# Fitting a nanobody to homoserine kinase

A tryptophan sits on a helix of bacterial homoserine kinase, in a patch that mixes nonpolar and charged side chains. That patch is the target of a 119-residue nanobody. All structures here are computer models, and every effect on binding is predicted from them rather than measured.

Target sequence: MLFLGERAGLIDFYFACTDAYAYDLAICLNAWCFEPDGSYNITKGAGMVAAYREHRALSAAEIAALPTLARGAALRFALTRLVDWLNVPPGALVRPKDPAEYIAKLRFHQRIAGPHELGVAA

Starting nanobody: EVQLVESGGGVVQPGGSLRLSCAASGFTSSLYAESWVRQAPGKGPEWVSWINEKLGLIFYADSVKGRFTISRDNSKNTLYLQMNSLRPEDTALYYCATDDPRTGQLLSSSQGTLVTVSS

In silico complex, binder last:
């Protein structure tokens, strides 16, 4: 976090002003709705949002915020992985995950026009 | 620190069923996500299933969808994986893990229980 502590802090403040459940949903979209080749699977995205809606309502404001929340989540995950990568103890059996995976997800979310491209019905 | 202890592995014939359990002890939090991971001999780890009860969301790898069911008993702080219609390719070391869903940080994982599917 020292690398990007100020930026990480600003991102945390921004997302603390947003419904924590919608941010957590955006995290799940990033984690589970991308294929191994890095492409977004809109059918999986639609299914995940539908499953979320069976558990909890999703407001129009939350839907509109999803691309922004997904960008923030992708940035946060990339930073966490980079910090872990830089701090791996010598001889550790577990390799840290590649930050590039989440940088690619961040770039995807920067390119989409709106939540309909995530599979949320407009 | 959360300690995770799994059980329920063993040898089973193709088409059989097993139920894995993963009991958590020590510090626990409903804010954490939980998963089952498997590692077949000579292969890297594969996420099998994942659950986030706060959001009401469950994920399955395509290779197990329709055959495996993840569930949680909050009163026992125990995660389960019901594995039905087992195939030889399901042979692996299975372990459970908890992660902080907001950072992606792995918080704890169990040692693993071997599941062998063979005639």
């Amino acid at each position: 976090m020292l690398f990007l502590g100020e930026r990480a802090g600003l991102i945390d403040f921004y997302f603390a002003c947003t419904d924590a459940y919608a941010y957590d949903l955006a995290i799940c979209l990033n984690a589970w709705c991308f294929e191994p080749d890095g492409s977004y699977n809109i059918t999986k995205g639609a299914g995940m949002v539908a499953a979320y809606r069976e558990h909890r309502a999703l407001s129009a404001a939350e839907i509109a915020a999803l691309p922004t929340l997904a960008r923030g989540a992708a940035l946060r995950f990339a930073l966490t992985r980079l910090v872990d990568w830089l701090n791996v103890p010598p001889g550790a059996l577990v390799r840290p995950k590649d930050p590039a995976e989440y940088i690619a997800k961040l770039r995807f979310h920067q390119r989409i026009a709106g939540p309909h491209e995530l599979g949320v019905a407009a | 620190e959360v300690q995770l202890v799994e059980s329920g592995g063993g040898v089973v014939q193709p088409g059989g069923s097993l139920r894995l359990s993963c009991a958590a002890s020590g510090f626990t939090s409903s804010l954490y996500a939980e998963s089952w991971v498997r590692q077949a001999p000579g292969k890297g780890p594969e996420w099998v299933s994942w659950i986030n009860e706060k959001l009401g969301l469950i994920f399955y790898a395509d290779s197990v969808k329709g055959r495996f069911t993840i569930s949680r008993d909050n009163s026992k702080n125990t995660l389960y994986l019901q594995m039905n219609s087992l195939r030889p390719e399901d042979t692996a070391l299975y372990y459970c893990a908890t992660d902080d869903p907001r950072t992606g940080q792995l918080l704890s994982s169990s040692q693993g229980t071997l599941v062998t599917v063979s005639s």

Numbering runs sequentially along each chain, with no antibody scheme. Each trial mutates the incumbent, the best nanobody so far.

## Trial 1: Ala33Leu

Problem: Binder Ala33, by the first binding loop, has no steady target contact. Does a larger leucine help?

Solution: The mutation is predicted to be damaging. No reliable pose emerges, and the contacts do not explain why.

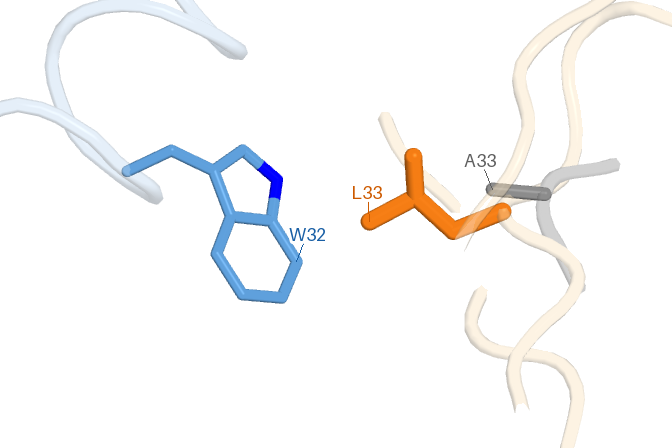
Ala33Leu near target Trp32, with the old side chain gray, the new one orange and the target blue. These views use one predicted model apiece and draw its polar contacts as dashes; the description keeps to bonds found in a majority of the models.

## Trial 2: Trp50Ile

Problem: Binder Trp50, at the second loop's base, rests against target Cys28 and Trp32. Can isoleucine replace it?

Solution: This variant is predicted to bind more weakly. Its placement is uncertain, perhaps because isoleucine leaves a gap in this version of the interface.

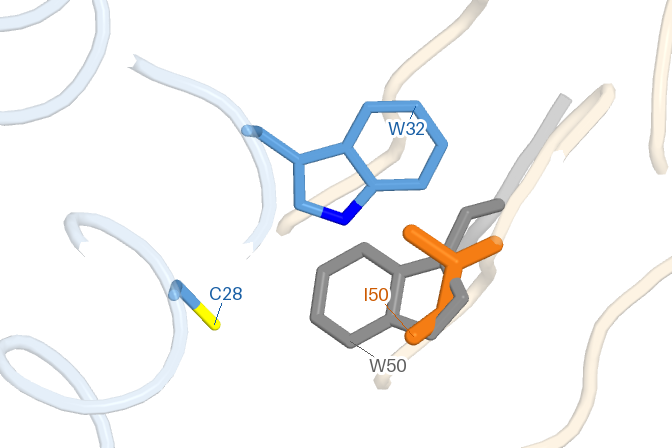
Trp50Ile beside target Cys28 and Trp32.

## Trial 3: Lys54Glu + Leu57Asp

Problem: In the binder's second loop, Lys54 touches target Tyr21, forms a salt bridge with Asp24 and shares a backbone hydrogen bond with His55. Binder Leu57 nestles among target Cys28, Met48, Ala51 and Tyr52. What if both turn acidic?

Solution: The pair is predicted to be damaging, and no convincing complex forms. Charge repulsion and a buried carboxylate are both plausible causes.

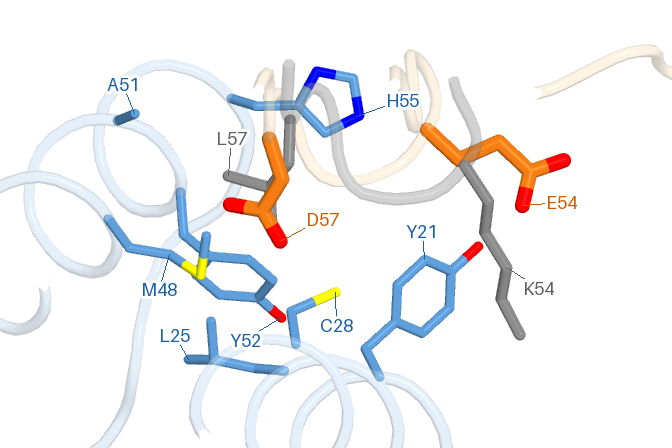
Lys54Glu + Leu57Asp overlaid on the earlier pose, near target Tyr21, Met48 and Tyr52.

## Trial 4: Trp50Leu + Lys54Asp + Gly56Gln

Problem: Binder Trp50 meets target Cys28 and Trp32, while binder Lys54 pairs with target Asp24. Binder Gly56 grazes target Ala51 and His55. How does replacing all three fare?

Solution: Weaker binding is predicted, with no dependable pose. The lost salt bridge may contribute, but the mutations cannot be separated.

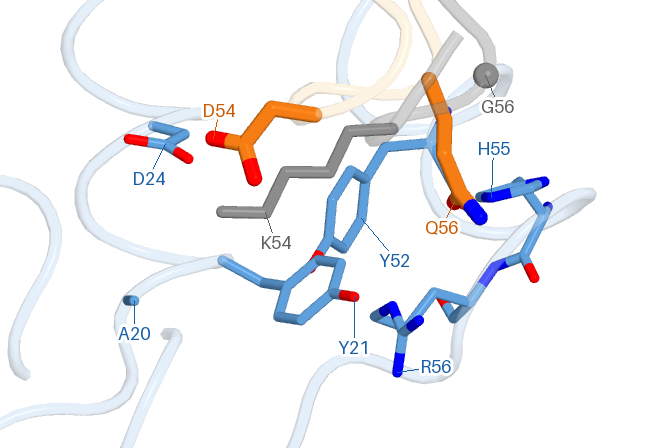
Lys54Asp and Gly56Gln on the earlier pose, near target Asp24 and His55.

## Trial 5: Leu55Lys

Problem: Binder Leu55 lies against target Tyr21, Asp24 and Tyr52. Does lysine suit these neighbours?

Solution: Lysine is predicted to be damaging, leaving the docking unresolved. Despite the nearby acid, the tyrosines probably favor a nonpolar partner.

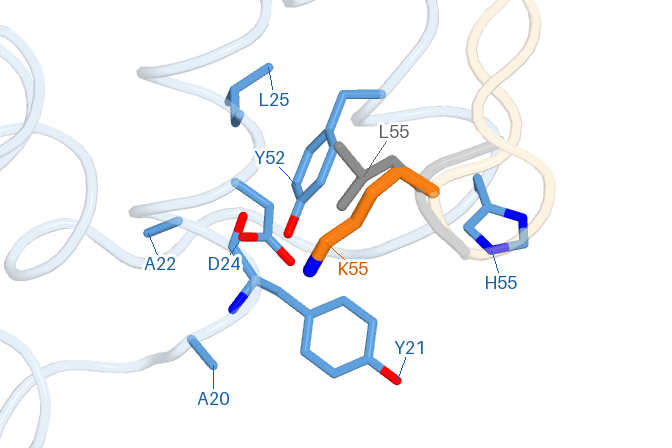
Leu55Lys on the earlier pose, among target Tyr21, Asp24 and Tyr52.

## Trial 6: Leu57Tyr

Problem: Binder Leu57 occupies the target patch of Cys28, Met48, Ala51 and Tyr52. What does an aromatic ring do there?

Solution: The nanobody is predicted to bind more weakly. It finds no clear position, possibly because tyrosine is too long and rigid.

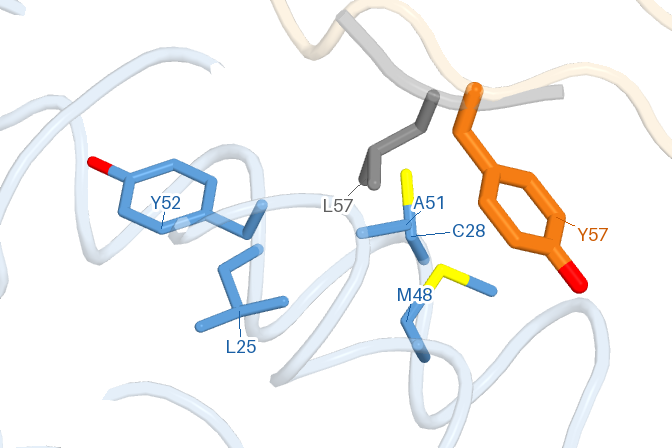
Leu57Tyr among target Cys28, Met48, Ala51 and Tyr52.

## Trial 7: Pro101Leu

Problem: Pro101, in the binder's third loop, only brushes target Ile27 and Phe77. How does leucine compare?

Solution: Leucine is predicted to be advantageous and joins the incumbent. It presses against target Asp24, perhaps helped by longer reach and a freer backbone.

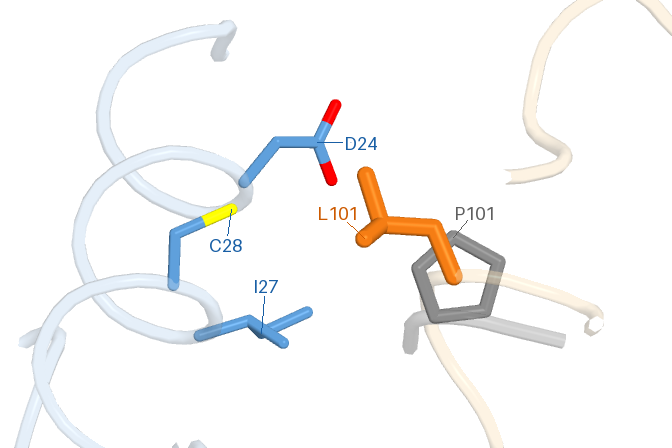
Pro101Leu beside target Asp24, Ile27 and Cys28.

## Trial 8: Ala33Leu + Gly104Asp

Problem: Binder Ala33 still lacks a steady partner, and third-loop Gly104 skims target Phe77. What happens when both grow?

Solution: The variant is predicted to bind more tightly, so both mutations carry forward. Binder Asp104 touches target Phe77 and forms salt bridges with Arg81 and Lys97, adding packing and a backbone hydrogen bond at the latter. Binder Trp50 gains target Met48, while binder Leu33 finds no lasting contact. Charge pairing is the likely benefit, though this trial does not isolate it.

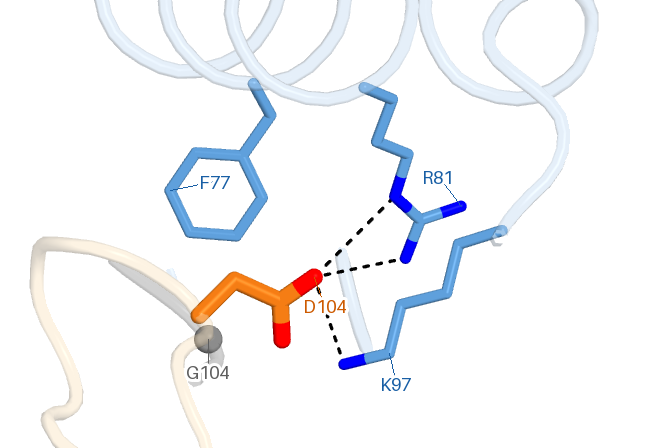
Gly104Asp with target Phe77, Arg81 and Lys97.

## Trial 9: Phe59Asp

Problem: Binder Phe59, just past the second loop, leans on target Trp32. Will aspartate serve here?

Solution: It is predicted to be severely damaging. No credible pose remains, probably because a small charged group cannot replace aromatic packing.

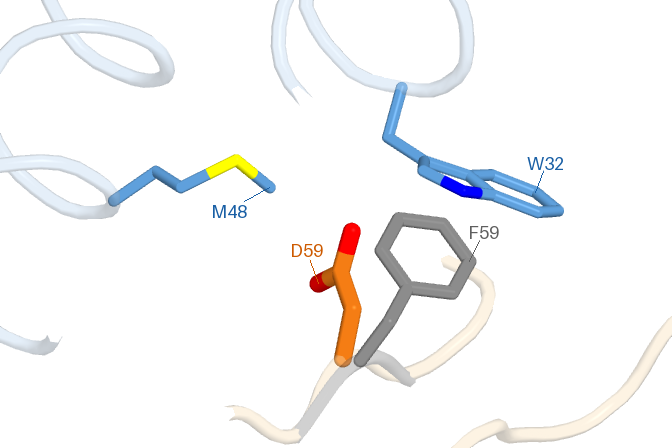
Phe59Asp on the earlier pose, near target Trp32 and Met48.

## Trial 10: Leu101Arg

Problem: Binder Leu101 now contacts target Asp24 and Ile27. Can arginine exploit the acid?

Solution: Much weaker binding is predicted, without a settled complex. The long, charged side chain may fit poorly beside nonpolar target Ile27.

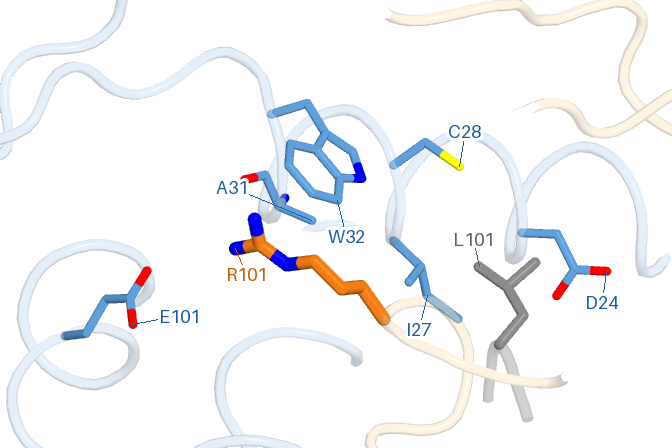
Leu101Arg on the earlier pose, near target Asp24, Ile27 and Ala31.

## Trial 11: Gly56Pro + Arg102Pro

Problem: Binder Gly56 lightly touches target Ala51 and His55. Binder Arg102 bridges to target Asp24 and rests on Ile27. What do prolines change?

Solution: Together they are predicted to be highly damaging. The pose is uncertain, which could reflect distorted loops, the missing salt bridge or both.

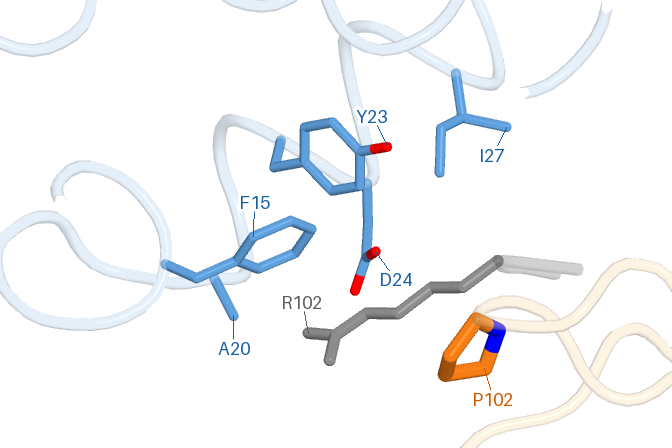
Arg102Pro on the earlier pose, near target Tyr23, Asp24 and Ile27.

## Trial 12: Gly56Ala

Problem: Binder Gly56 hardly engages target Ala51 and His55. Does an added methyl group matter?

Solution: The variant is predicted to bind far more weakly and cannot be placed reliably. Such faint contacts do not explain this, but the loop may need a backbone shape that favors glycine.

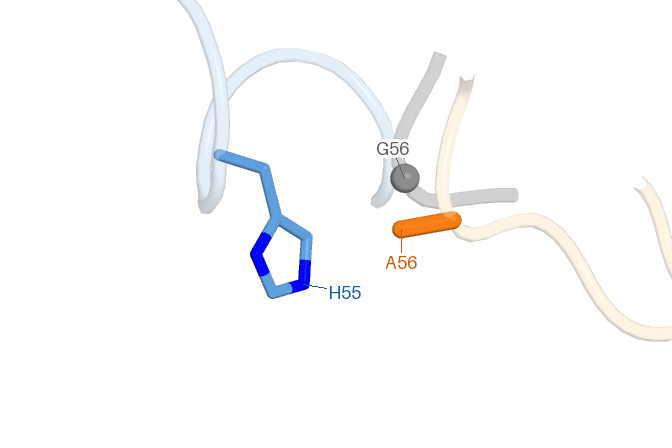
Gly56Ala next to target His55.

## Trial 13: Trp50Leu + Lys54Ser + Gly56Lys

Problem: Binder Trp50 touches target Trp32 and Met48, binder Lys54 engages target Tyr21, Asp24 and His55, and binder Gly56 sits nearby. Can position 50 shrink while the lysine moves along the loop?

Solution: The combination is predicted to be very damaging, yielding no trustworthy pose. Losing glycine might suffice, given the previous trial, though the salt bridge goes too.

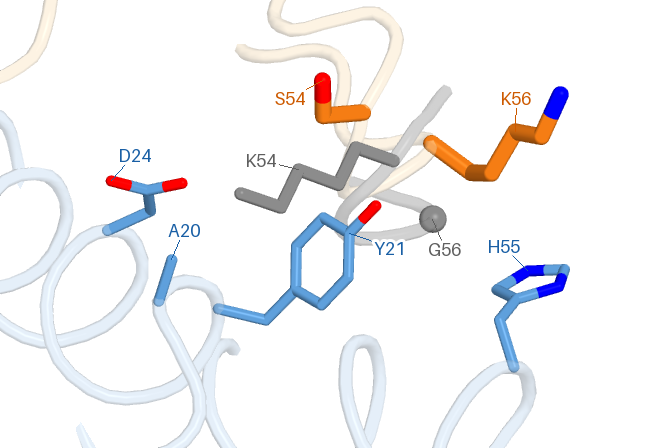
Lys54Ser and Gly56Lys near target Tyr21, Asp24 and His55.

## Trial 14: Ser30Asp + Asn52Val + Gln105Glu

Problem: Binder Ser30, Asn52 and Gln105, one in each loop, make no steady target contacts. What do two acids and a valine bring?

Solution: Tighter binding is predicted, and all three enter the incumbent. Binder Val52 meets target Cys28, binder Glu105 grazes target Lys97, and binder Asp30 sits near the like charge of target Asp24.

Elsewhere, binder Leu31 gains target Asp24 and Ile27, while binder Leu101 leaves that aspartate. Backbone hydrogen bonding to target His55 shifts from binder Glu53 and Lys54 to Gly56. The new packing may outweigh the repulsion, but no single mutation can take credit.

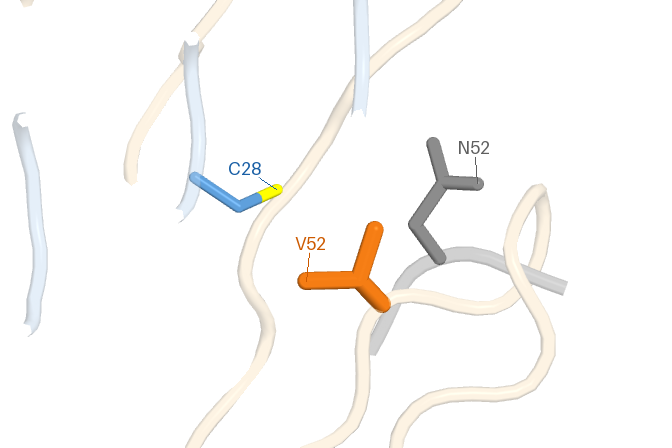
Asn52Val beside target Cys28.

## Trial 15: Leu57Asn + Asp104Ile

Problem: Binder Leu57 fills the patch around target Met48, and binder Asp104 pairs with target Arg81 and Lys97. What if the first turns polar and the second nonpolar?

Solution: This pair is predicted to be strongly damaging. No clear binding mode appears, plausibly because each replacement mismatches its surroundings.

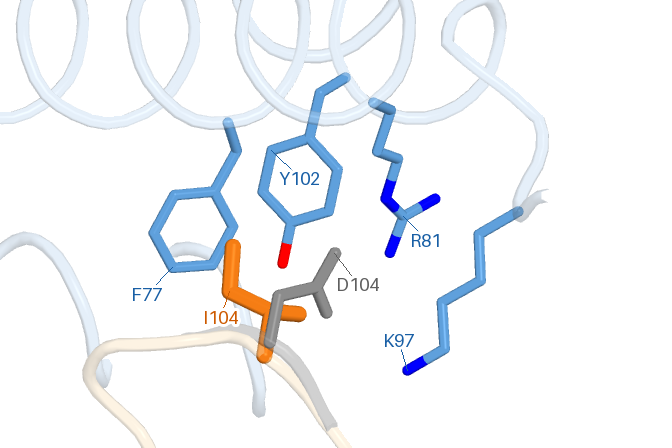
Asp104Ile on the earlier pose, near target Phe77, Arg81 and Lys97.

## Trial 16: Leu31Ser + Arg102Glu + Glu105Pro

Problem: Binder Leu31 lies on target Asp24 and Ile27, binder Arg102 pairs with that aspartate, and binder Glu105 brushes target Lys97. How do serine, glutamate and proline compare?

Solution: The nanobody is predicted to bind much more weakly, and its position is unresolved. Charge reversal beside target Asp24 is one suspect, alongside lost packing and a constrained loop.

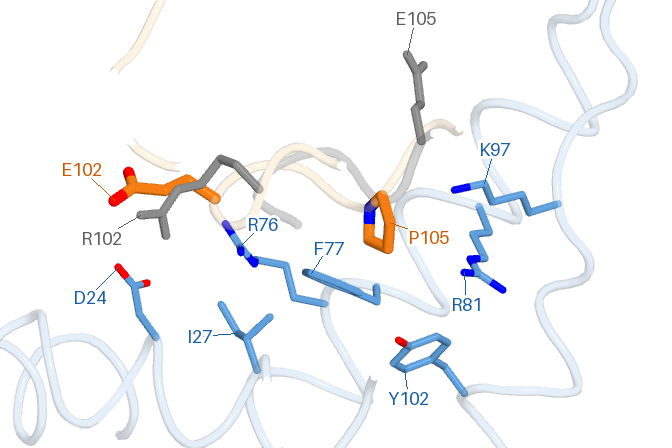
Arg102Glu and Glu105Pro with target Asp24, Arg76 and Lys97.

## Trial 17: Trp50Ile

Problem: Binder Trp50 currently contacts target Trp32 and Met48. How does isoleucine fare in this incumbent?

Solution: This time it is predicted to be advantageous, and it stays. Binder Ile50 keeps the contact with target Trp32, while binder Leu101 gains target Ile27 and Ala31. Mutations adopted since trial 2, perhaps Val52 and Leu101, may let the binder repack around a smaller residue.

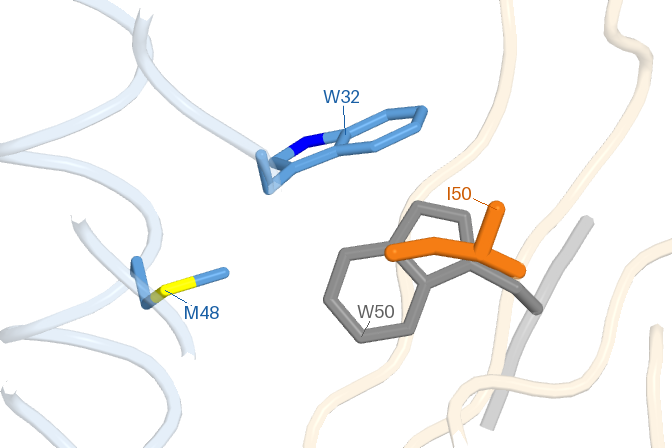
Trp50Ile beside target Trp32 and Met48.

## Trial 18: Asp104Gly

Problem: Binder Asp104 rests against target Phe77 and Arg81, with salt bridges to Arg81 and Lys97 and a backbone hydrogen bond to Lys97. What does restoring glycine do?

Solution: The reversion is predicted to be damaging, so aspartate remains. Glycine only skims those residues, although binder Leu33 gains target Trp32 and binder Asp30 no longer crowds target Asp24. This isolates a benefit of Asp104, probably its charge pairing.

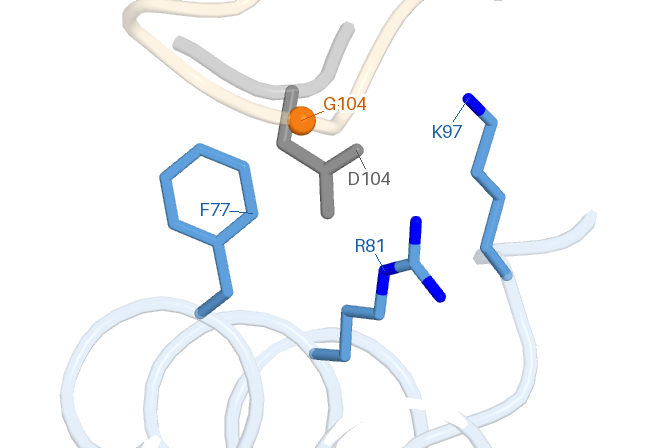
Asp104Gly with target Phe77, Arg81 and Lys97.

## The resulting nanobody

The best design comes from trial 17 and carries Ser30Asp + Ala33Leu + Trp50Ile + Asn52Val + Pro101Leu + Gly104Asp + Gln105Glu. It is predicted to bind far more tightly than the start, with a confidently modelled interface.

Final sequence: EVQLVESGGGVVQPGGSLRLSCAASGFTSDLYLESWVRQAPGKGPEWVSIIVEKLGLIFYADSVKGRFTISRDNSKNTLYLQMNSLRPEDTALYYCATDDLRTDELLSSSQGTLVTVSS

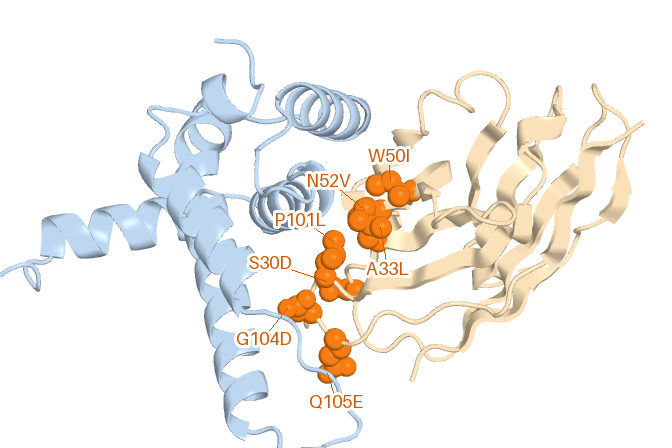
The final complex, with the target pale blue, the binder pale orange and mutated side chains as orange spheres.

## What this target wants

The predictions favor a nonpolar core. Binder Trp47, Ile50 and Phe59 gather around target Trp32, though the preferred size at position 50 depends on the surrounding sequence. Leucines at binder positions 55, 57 and 101, joined by Leu31 and Val52, cover the target helices around Tyr21, Ile27, Cys28 and Tyr52.

Around that core, the models favor complementary charges: binder Lys54 and Arg102 facing target Asp24, and binder Asp104 facing target Arg81 and Lys97. The evidence is cleanest for Asp104, since the other two change only in combinations.

The predictions argue for keeping glycine at binder position 56 and for avoiding charged residues in the core, tyrosine at 57, and acids at 54 or 102.